# Mutating a nanobody against Holliday junction resolvase

The target is Holliday junction resolvase: MPDAVNPSIGAKAPPPFVSFFVPGKSAPQGSKRHVGRGHMVESSKDLKPWRSDVAVFAQQAMAGRPIYVETALAMELTFVLPRPLSLPKTKPTPPAIKKPDTDKLERAILDALTHVVYDDDSRVIDLHGRKRTAEIGETPGVSIFIAPATEWNWR

The starting binder is a nanobody, numbered sequentially along its chain: QVQLVESGGGSVQAGGSLRLSCAASGKGLKQYVLGWFRQAPGKEREGVAALFPEFGITYYADSVKGRFTVSLDNAKNTVYLQMNSLKPEDTALYYCAAASLQGSKFNSPSRVDYWGQGTQVTVSA

Modelled complex:
Amino acid sequence: MPDAVNPSIGAKAPPPFVSFFVPGKSAPQGSKRHVGRGHMVESSKDLKPWRSDVAVFAQQAMAGRPIYVETALAMELTFVLPRPLSLPKTKPTPPAIKKPDTDKLERAILDALTHVVYDDDSRVIDLHGRKRTAEIGETPGVSIFIAPATEWNWR
Amino acid sequence: QVQLVESGGGSVQAGGSLRLSCAASGKGLKQYVLGWFRQAPGKEREGVAALFPEFGITYYADSVKGRFTVSLDNAKNTVYLQMNSLKPEDTALYYCAAASLQGSKFNSPSRVDYWGQGTQVTVSA
């Protein structure tokens, strides 16, 4: 295709942006519990599989392009959480006011994308995250948009 | 599963304005990039403008920047393309498009999952 990622095909650079959706139940990171002897472990058993899924989708979205290195990045995240099974389909979609906490959901994504999209999550200087309940028929997951902070008119 | 219905095409003289509408229906529309492509006779279909509904982010081809504006009415699931300062070179069949974005490219026709039927825009000198 002549209109690939870069019309000037002879150069390899990080993409001008990357965006993707990861289907699944978002798992929080940073909820620790003590297990004795001063050791702490993650409370969520689903975290490792979730981060693995995020990384796989991110790799596919990057399509073999170089990762961002020492580049100021902006990131947008929307967590689409499962609609409660007990909620009648005729009821309005409620706001996502229960756990998991948005910042812990963000932590999982930031860590999962390290060495997949960027070299260090400290590159992310502008982070905008939100969570909401899935609408009827909508697939739960996380929508992700990442770009160099200076190239996009963020609001 | 997504359906797109364009309207608003027509004929205008150079310097005029038109507004295209695209009524979108289907589930999970916020998980698509919505946008507009155009195809002039004998040319390839090309990206014009795109909108990421989840984030409110917009993108424009260089040839239309400053003249065209894409917007979304979330309540109606309708994408608009406001076209101002129209030129004869804008004459084309305009298509609404939806793509489930999984990558770093949204201006390629091959990445589009759903197309509208198209609406003709003709700009006379």

Every structure and binding outcome here comes from computation rather than experiment.

## Variant 1: F52→Y/F55→R/L101→Y

In the starting binder, F52 rests against target F17 and F145, F55 against target E76, L77 and S143–F145, and L101 against target S19. With these mutations, the binder's hold is predicted to loosen greatly.

No reliable bound arrangement emerges. Burying a charge in place of F55 may be costly, but the three effects cannot be separated. The start remains the running best.

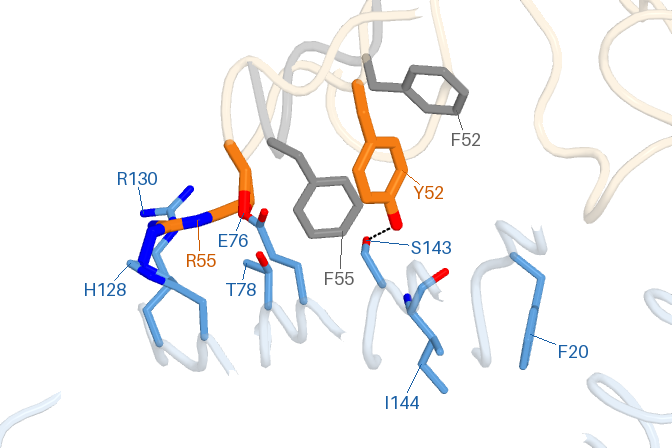
Binder F55→R/F52→Y, with old side chains gray, new ones orange, and target residues including E76, T78 and S143 blue. These views use one predicted model apiece and draw its polar contacts as dashes; the description keeps to bonds found in a majority of the models.

## Variant 2: I57→Y/L101→T/S104→Y

Binder I57 lies against target F145, W152 and W154, while L101 meets target S19 and S104 meets target P15. The computed verdict is a severely impaired binder.

The variant cannot be placed confidently and is dropped. Either tyrosine could be too bulky for its site.

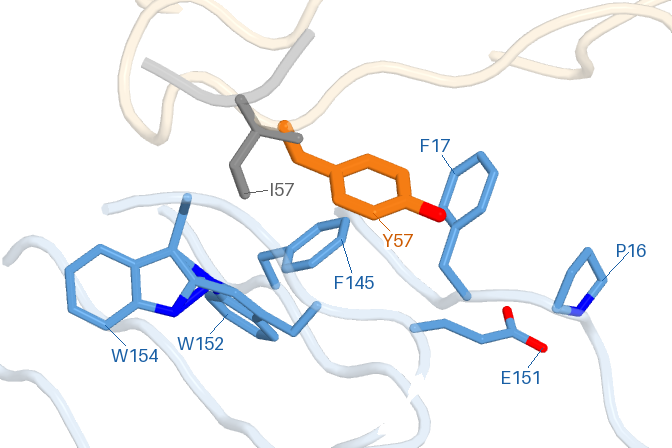
Binder I57→Y with target F145, W152 and W154.

## Variant 3: S104→R

Only binder S104, the CDR3 residue beside target P15, changes. Predicted binding is much worse.

No dependable pose is found, suggesting that this site accommodates a small side chain better than a long, charged one. Serine stays.

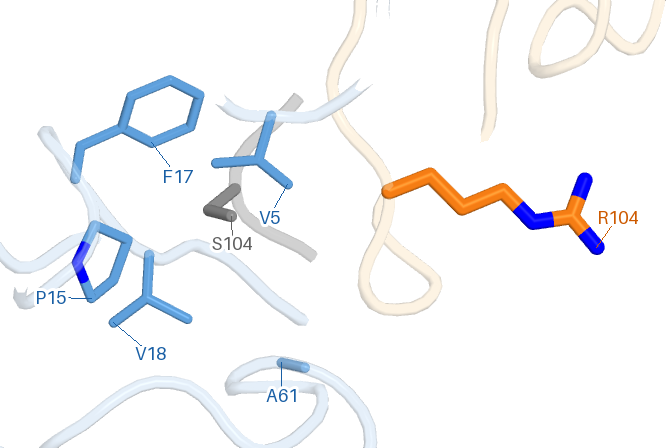
Binder S104→R, laid onto the earlier design's pose, with target P15, F17 and V18.

## Variant 4: G28→N/K30→R/K105→D

Binder G28 grazes target E138, K30 sits near the similarly charged target R132, and K105 touches target V5. Given these mutations, modelled binding rises.

N28 hydrogen-bonds to target T139, including its backbone. R30 packs against target R132 despite their shared charge, and D105 has no lasting contact. Binder L101 also gains a backbone hydrogen bond with target F21. The added bonds plausibly explain the gain, although no mutation is isolated. This variant becomes the running best.

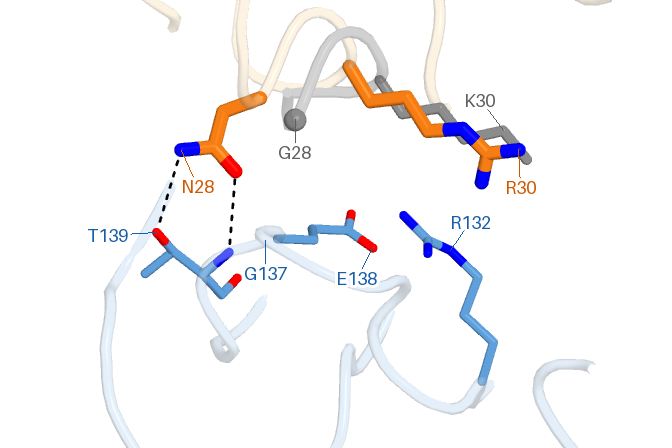
Binder G28→N/K30→R with target R132, E138 and T139.

## Variant 5: N28→L/E54→H/Q102→H

Binder N28 bonds to target T139, and E54 makes a hydrogen bond to target T78 and a salt bridge to target R132. Binder Q102 only brushes target S19–F21, F57, Q60 and A61. With these replacements, the hold is expected to weaken sharply.

The complex is too uncertain to interpret, though leucine cannot reproduce the amide's hydrogen bonds and histidine lacks glutamate's negative charge. Variant 4 stands.

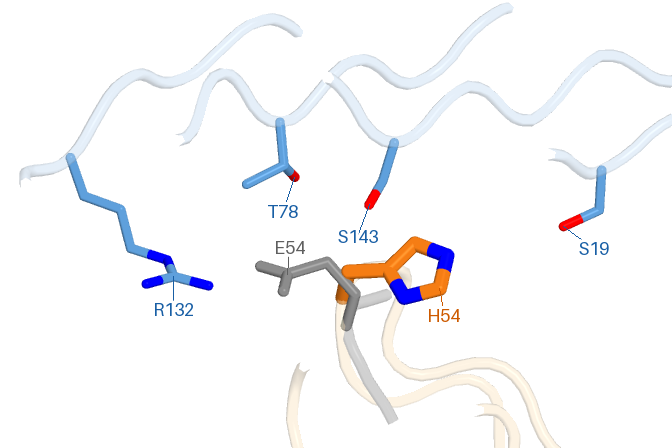
Binder E54→H with target T78, R132 and S143.

## Variant 6: E54→Y/Y59→V

Binder E54 engages target T78 and R132, whereas Y59 has no persistent partner. The prediction is a far poorer binder.

No trustworthy pose results, and the pair is discarded. As in variant 5, removing the salt bridge is a reasonable but unproven cause.

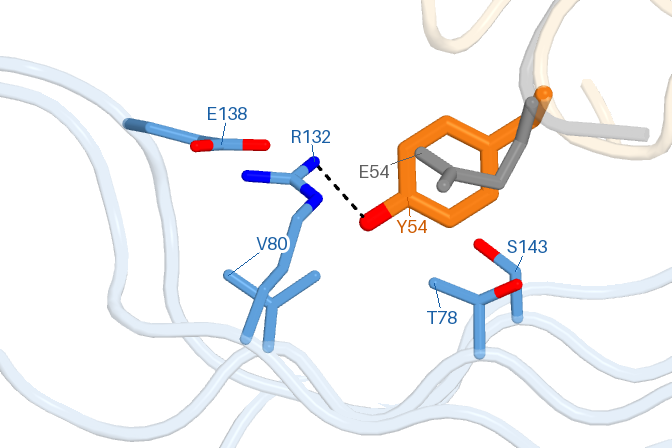
Binder E54→Y with target T78, R132 and E138.

## Variant 7: R30→L/I57→Y/S104→Q

In the running best, R30 contacts target R132, I57 contacts target F145 and W154, and S104 contacts target P15 and V18. The computed binding verdict is much worse.

The binder's placement is unresolved, and variant 4 is retained. Every larger residue tried at 104 has accompanied this result, as has tyrosine at 57, so crowding may contribute.

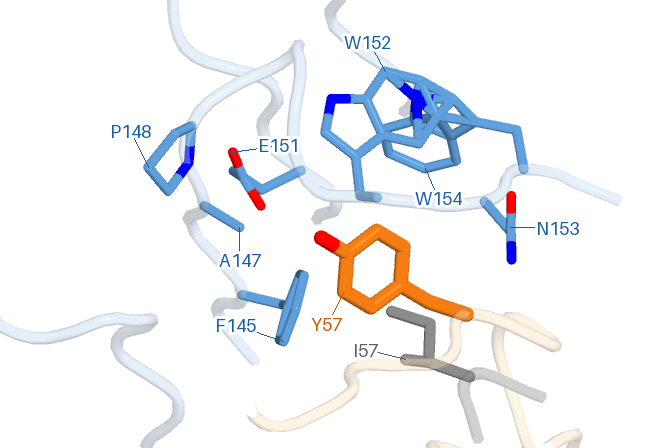
Binder I57→Y with target F145, W152 and W154.

## Variant 8: N28→W/R30→P

These binder CDR1 residues meet target T139 and R132, respectively. With both replaced, predicted binding drops steeply.

Neither new residue keeps a steady contact. The binder shifts, picking up packing against target W152, E76 and F21 but losing the backbone bond between its G103 and target S19. The original pair probably helps hold it in register. Neither mutation is kept.

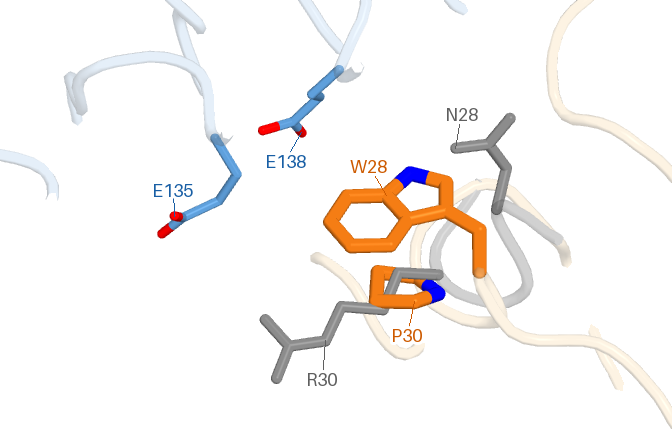
Binder N28→W/R30→P with target E135 and E138, the old binder laid onto the new pose.

## Variant 9: I57→D/Y59→S/G103→A

Binder I57 covers target F145 and W154, Y59 lacks a stable contact, and G103 pairs with the backbone of target S19. Once these change, the modelled hold loosens greatly.

D57 touches target W152 but lies near the negative target E76, while S59 and A103 merely skim target F17. The backbone bonds to target S19 and F21 disappear, as does binder F106's packing on target F17. Charge repulsion and lost backbone pairing are both plausible causes. Variant 4 stays.

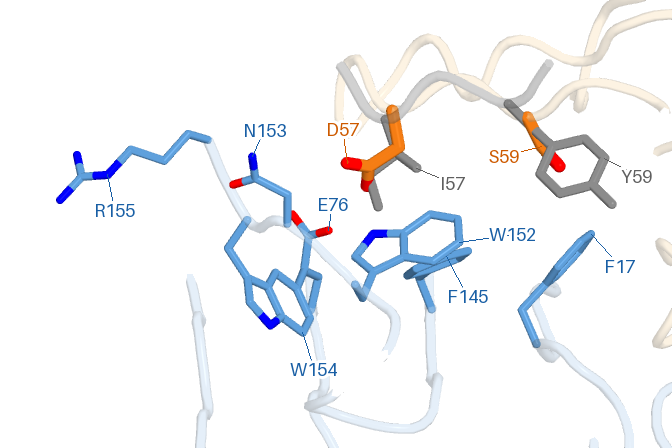
Binder I57→D/Y59→S with target F17, E76, F145 and W152.

## Variant 10: N28→I/R30→D

Binder N28 hydrogen-bonds to target T139, and R30 leans on target R132. The modelled verdict is a greatly weakened binder.

Aspartate might seem a natural partner for target R132, but no credible pose supports that idea. Losing the amide at 28 could outweigh any attraction. The variant is set aside.

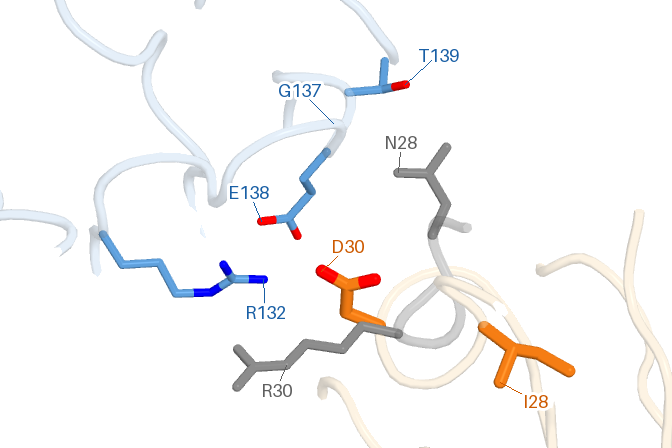
Binder N28→I/R30→D, laid onto the earlier design's pose, with target R132 and T139.

## Variant 11: L101→I

Binder L101 packs against target S19 and F20 and shares a backbone bond with target F21. With isoleucine here, predicted binding is improved.

I101 contacts target F20 and F21, and its backbone bonds to target S19, although binder Q31 loses its bond to target T139. Branching closer to the backbone may fit this aromatic stretch of strand better. This variant becomes the running best.

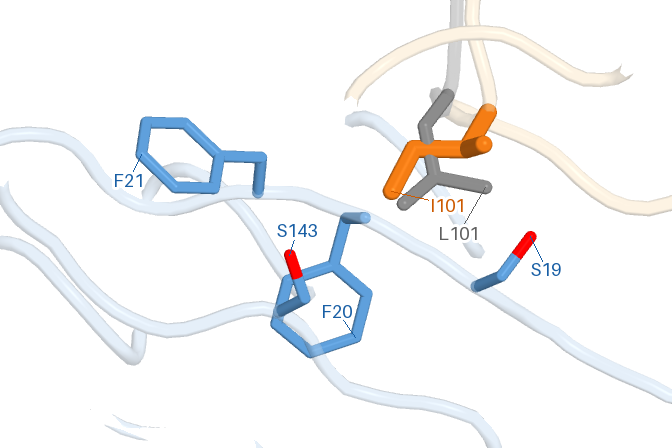
Binder L101→I with target S19, F20 and F21.

## Variant 12: F52→M/I101→N/G103→A

Binder F52 touches target F17 and F145, I101 touches target F20 and F21, and both I101 and G103 bond to target S19. Given these mutations, computed binding drops.

M52 keeps both partners and adds target S19. N101 only grazes target F20 and F57, and A103 trades its backbone bond for contact with target A61. New bonds elsewhere, to target T139 and Q60, apparently do not repay the losses along the strand. Variant 11 stands.

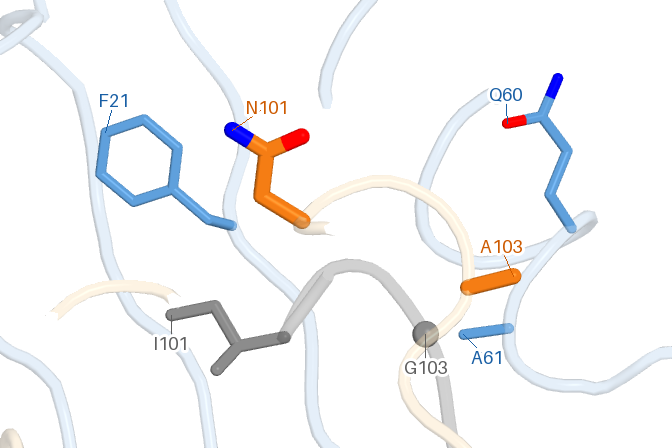
Binder I101→N/G103→A with target F21, Q60 and A61, the old binder laid onto the new pose.

## Variant 13: I57→L/I101→W/D105→E

Binder I57 meets target F145, W152 and W154, I101 lies along target S19–F21, and D105 brushes target F17. With these mutations present, the hold is predicted to slacken severely.

L57 loses target W152, W101 packs against target F17 instead of the strand, and E105 forms a salt bridge with target R65. Tryptophan may be too large for isoleucine's site, outweighing the new charge pair. None is carried forward.

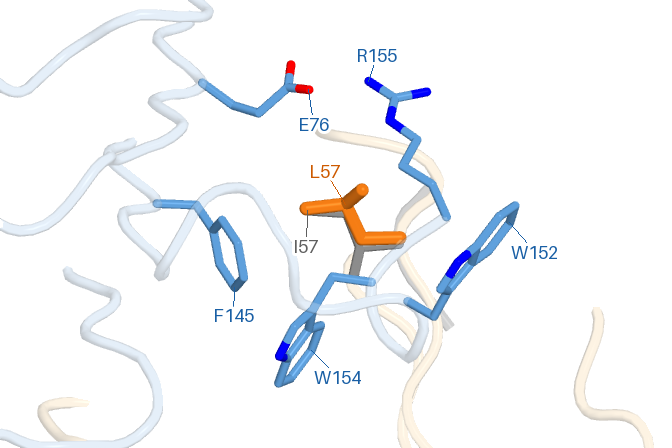
Binder I57→L with target F145, W152 and W154.

## Variant 14: T58→L/I101→H/G103→T

Binder T58 scarcely reaches target W152, while I101 and G103 engage target S19–F21. The predicted result is a badly impaired binder.

L58 skims target W154, H101 retains only target F20, and T103 bonds to target A61. Binder Q102 takes over the backbone bond to target S19, suggesting that CDR3 has slipped into a less favorable register. Variant 11 remains the running best.

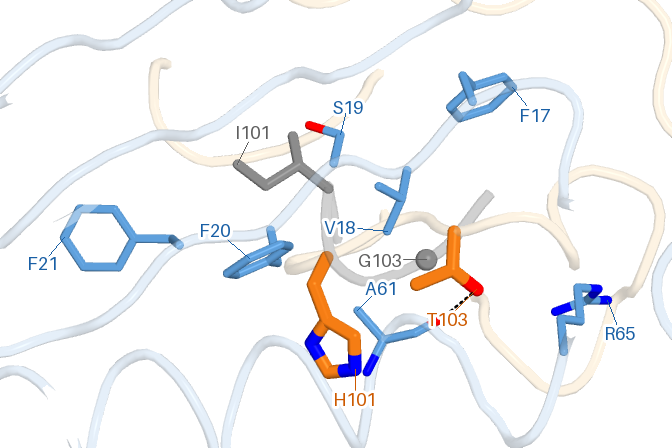
Binder G103→T/I101→H with target S19, F20, F21 and A61.

## Variant 15: T58→W/G103→A

Binder T58 lightly touches target W152, and G103 bonds to the backbone of target S19. Modelled binding is far worse.

W58 only grazes target W152 and N153. A103 keeps the backbone bond and adds contact with target F17, while binder Q102 loses its bond to target F57. These modest changes do not explain so large a loss. Both mutations are dropped.

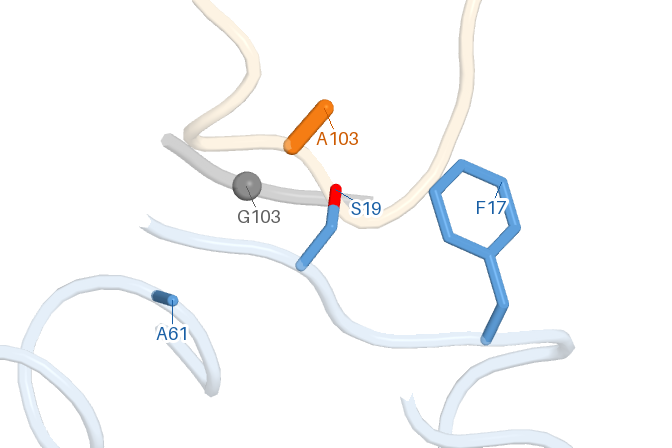
Binder G103→A with target F17, S19 and A61.

## Variant 16: N28→H

Binder N28 hydrogen-bonds to the backbone and side chain of target T139. Given histidine, expected binding falls sharply.

H28 packs against target E135, G137 and E138 and bonds to the backbones of target I136 and E138, but it leaves T139. Contacts at binder I101 and Q102 also change. The particular fit of asparagine seems to matter more than broad contact with this loop, and N28 stays.

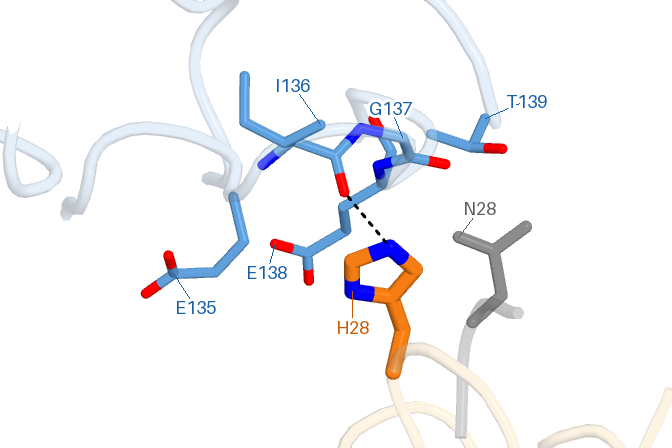
Binder N28→H with target E135 through T139.

## Variant 17: Q102→N/N107→L

Binder Q102 bonds to the backbone of target F57 and rests on target A61, while N107 has no regular partner. With both mutations, the hold is predicted to tighten.

N102 packs against target F20 and bonds to the backbone of target F21, while L107 makes no steady contact. Binder F52 gains target S19, and S104 loses target P15. The shorter amide may suit the strand better, though an indirect contribution from L107 is possible. This variant becomes the running best.

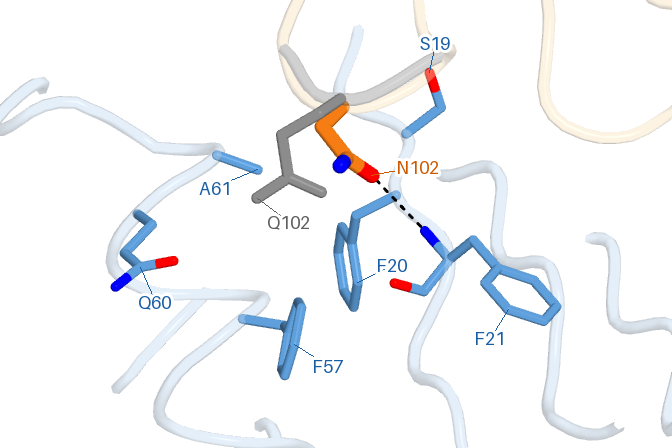
Binder Q102→N with target F20, F21, F57 and A61.

## Variant 18: I57→V

Binder I57 sits against target F145 and W154. The computed verdict is a weaker binder.

V57 keeps target F145 but loses W154, probably because it is a carbon too short. Isoleucine is retained.

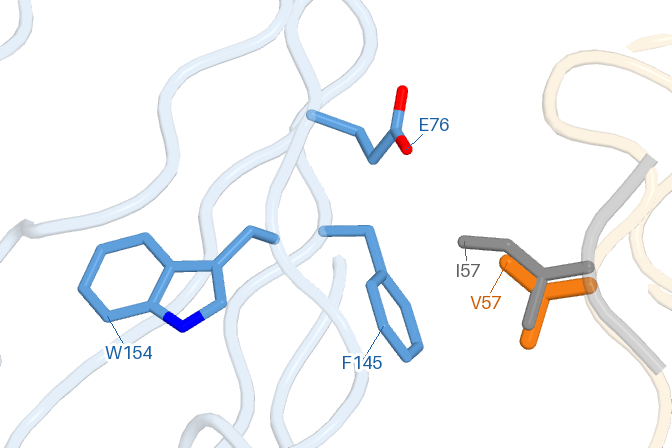
Binder I57→V with target E76, F145 and W154.

## What this target wants from a binder

The overall best is variant 17, which carries G28→N/K30→R/L101→I/Q102→N/K105→D/N107→L. Its interface is confidently modelled, and its predicted binding is far better than the starting design's.

Its sequence is: QVQLVESGGGSVQAGGSLRLSCAASGKNLRQYVLGWFRQAPGKEREGVAALFPEFGITYYADSVKGRFTVSLDNAKNTVYLQMNSLKPEDTALYYCAAASINGSDFLSPSRVDYWGQGTQVTVSA

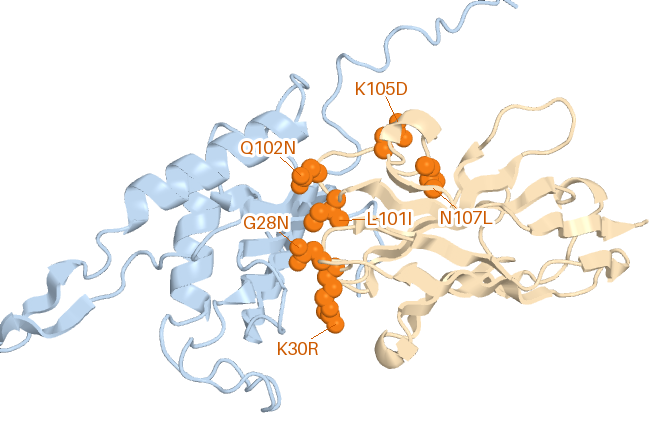
The final complex, with the target pale blue, the binder pale orange and side chains that differ from the start as orange spheres.

The predictions favor a CDR3 that follows the target's S19–F21 strand and hydrogen-bonds along it. That means isoleucine at binder 101, probably a short amide at 102, glycine at 103 and a small residue at 104. Every replacement of G103 fares worse, though always alongside other mutations.

In CDR2, they favor hydrophobic side chains over the target's aromatic surface of F17, F145, W152 and W154. Binder F52, F55, I57 and Y59 supply these, joined by F106 from CDR3, with the clearest evidence for isoleucine over valine at 57. The preferred polar anchors are binder N28 for target T139 and, less certainly, an acidic E54 for target T78 and R132.

The predictions argue against bulk at binder 28 and 104, aromatic or polar residues at 101, a shortened or charged side chain at 57, and new contacts gained at the expense of these anchors.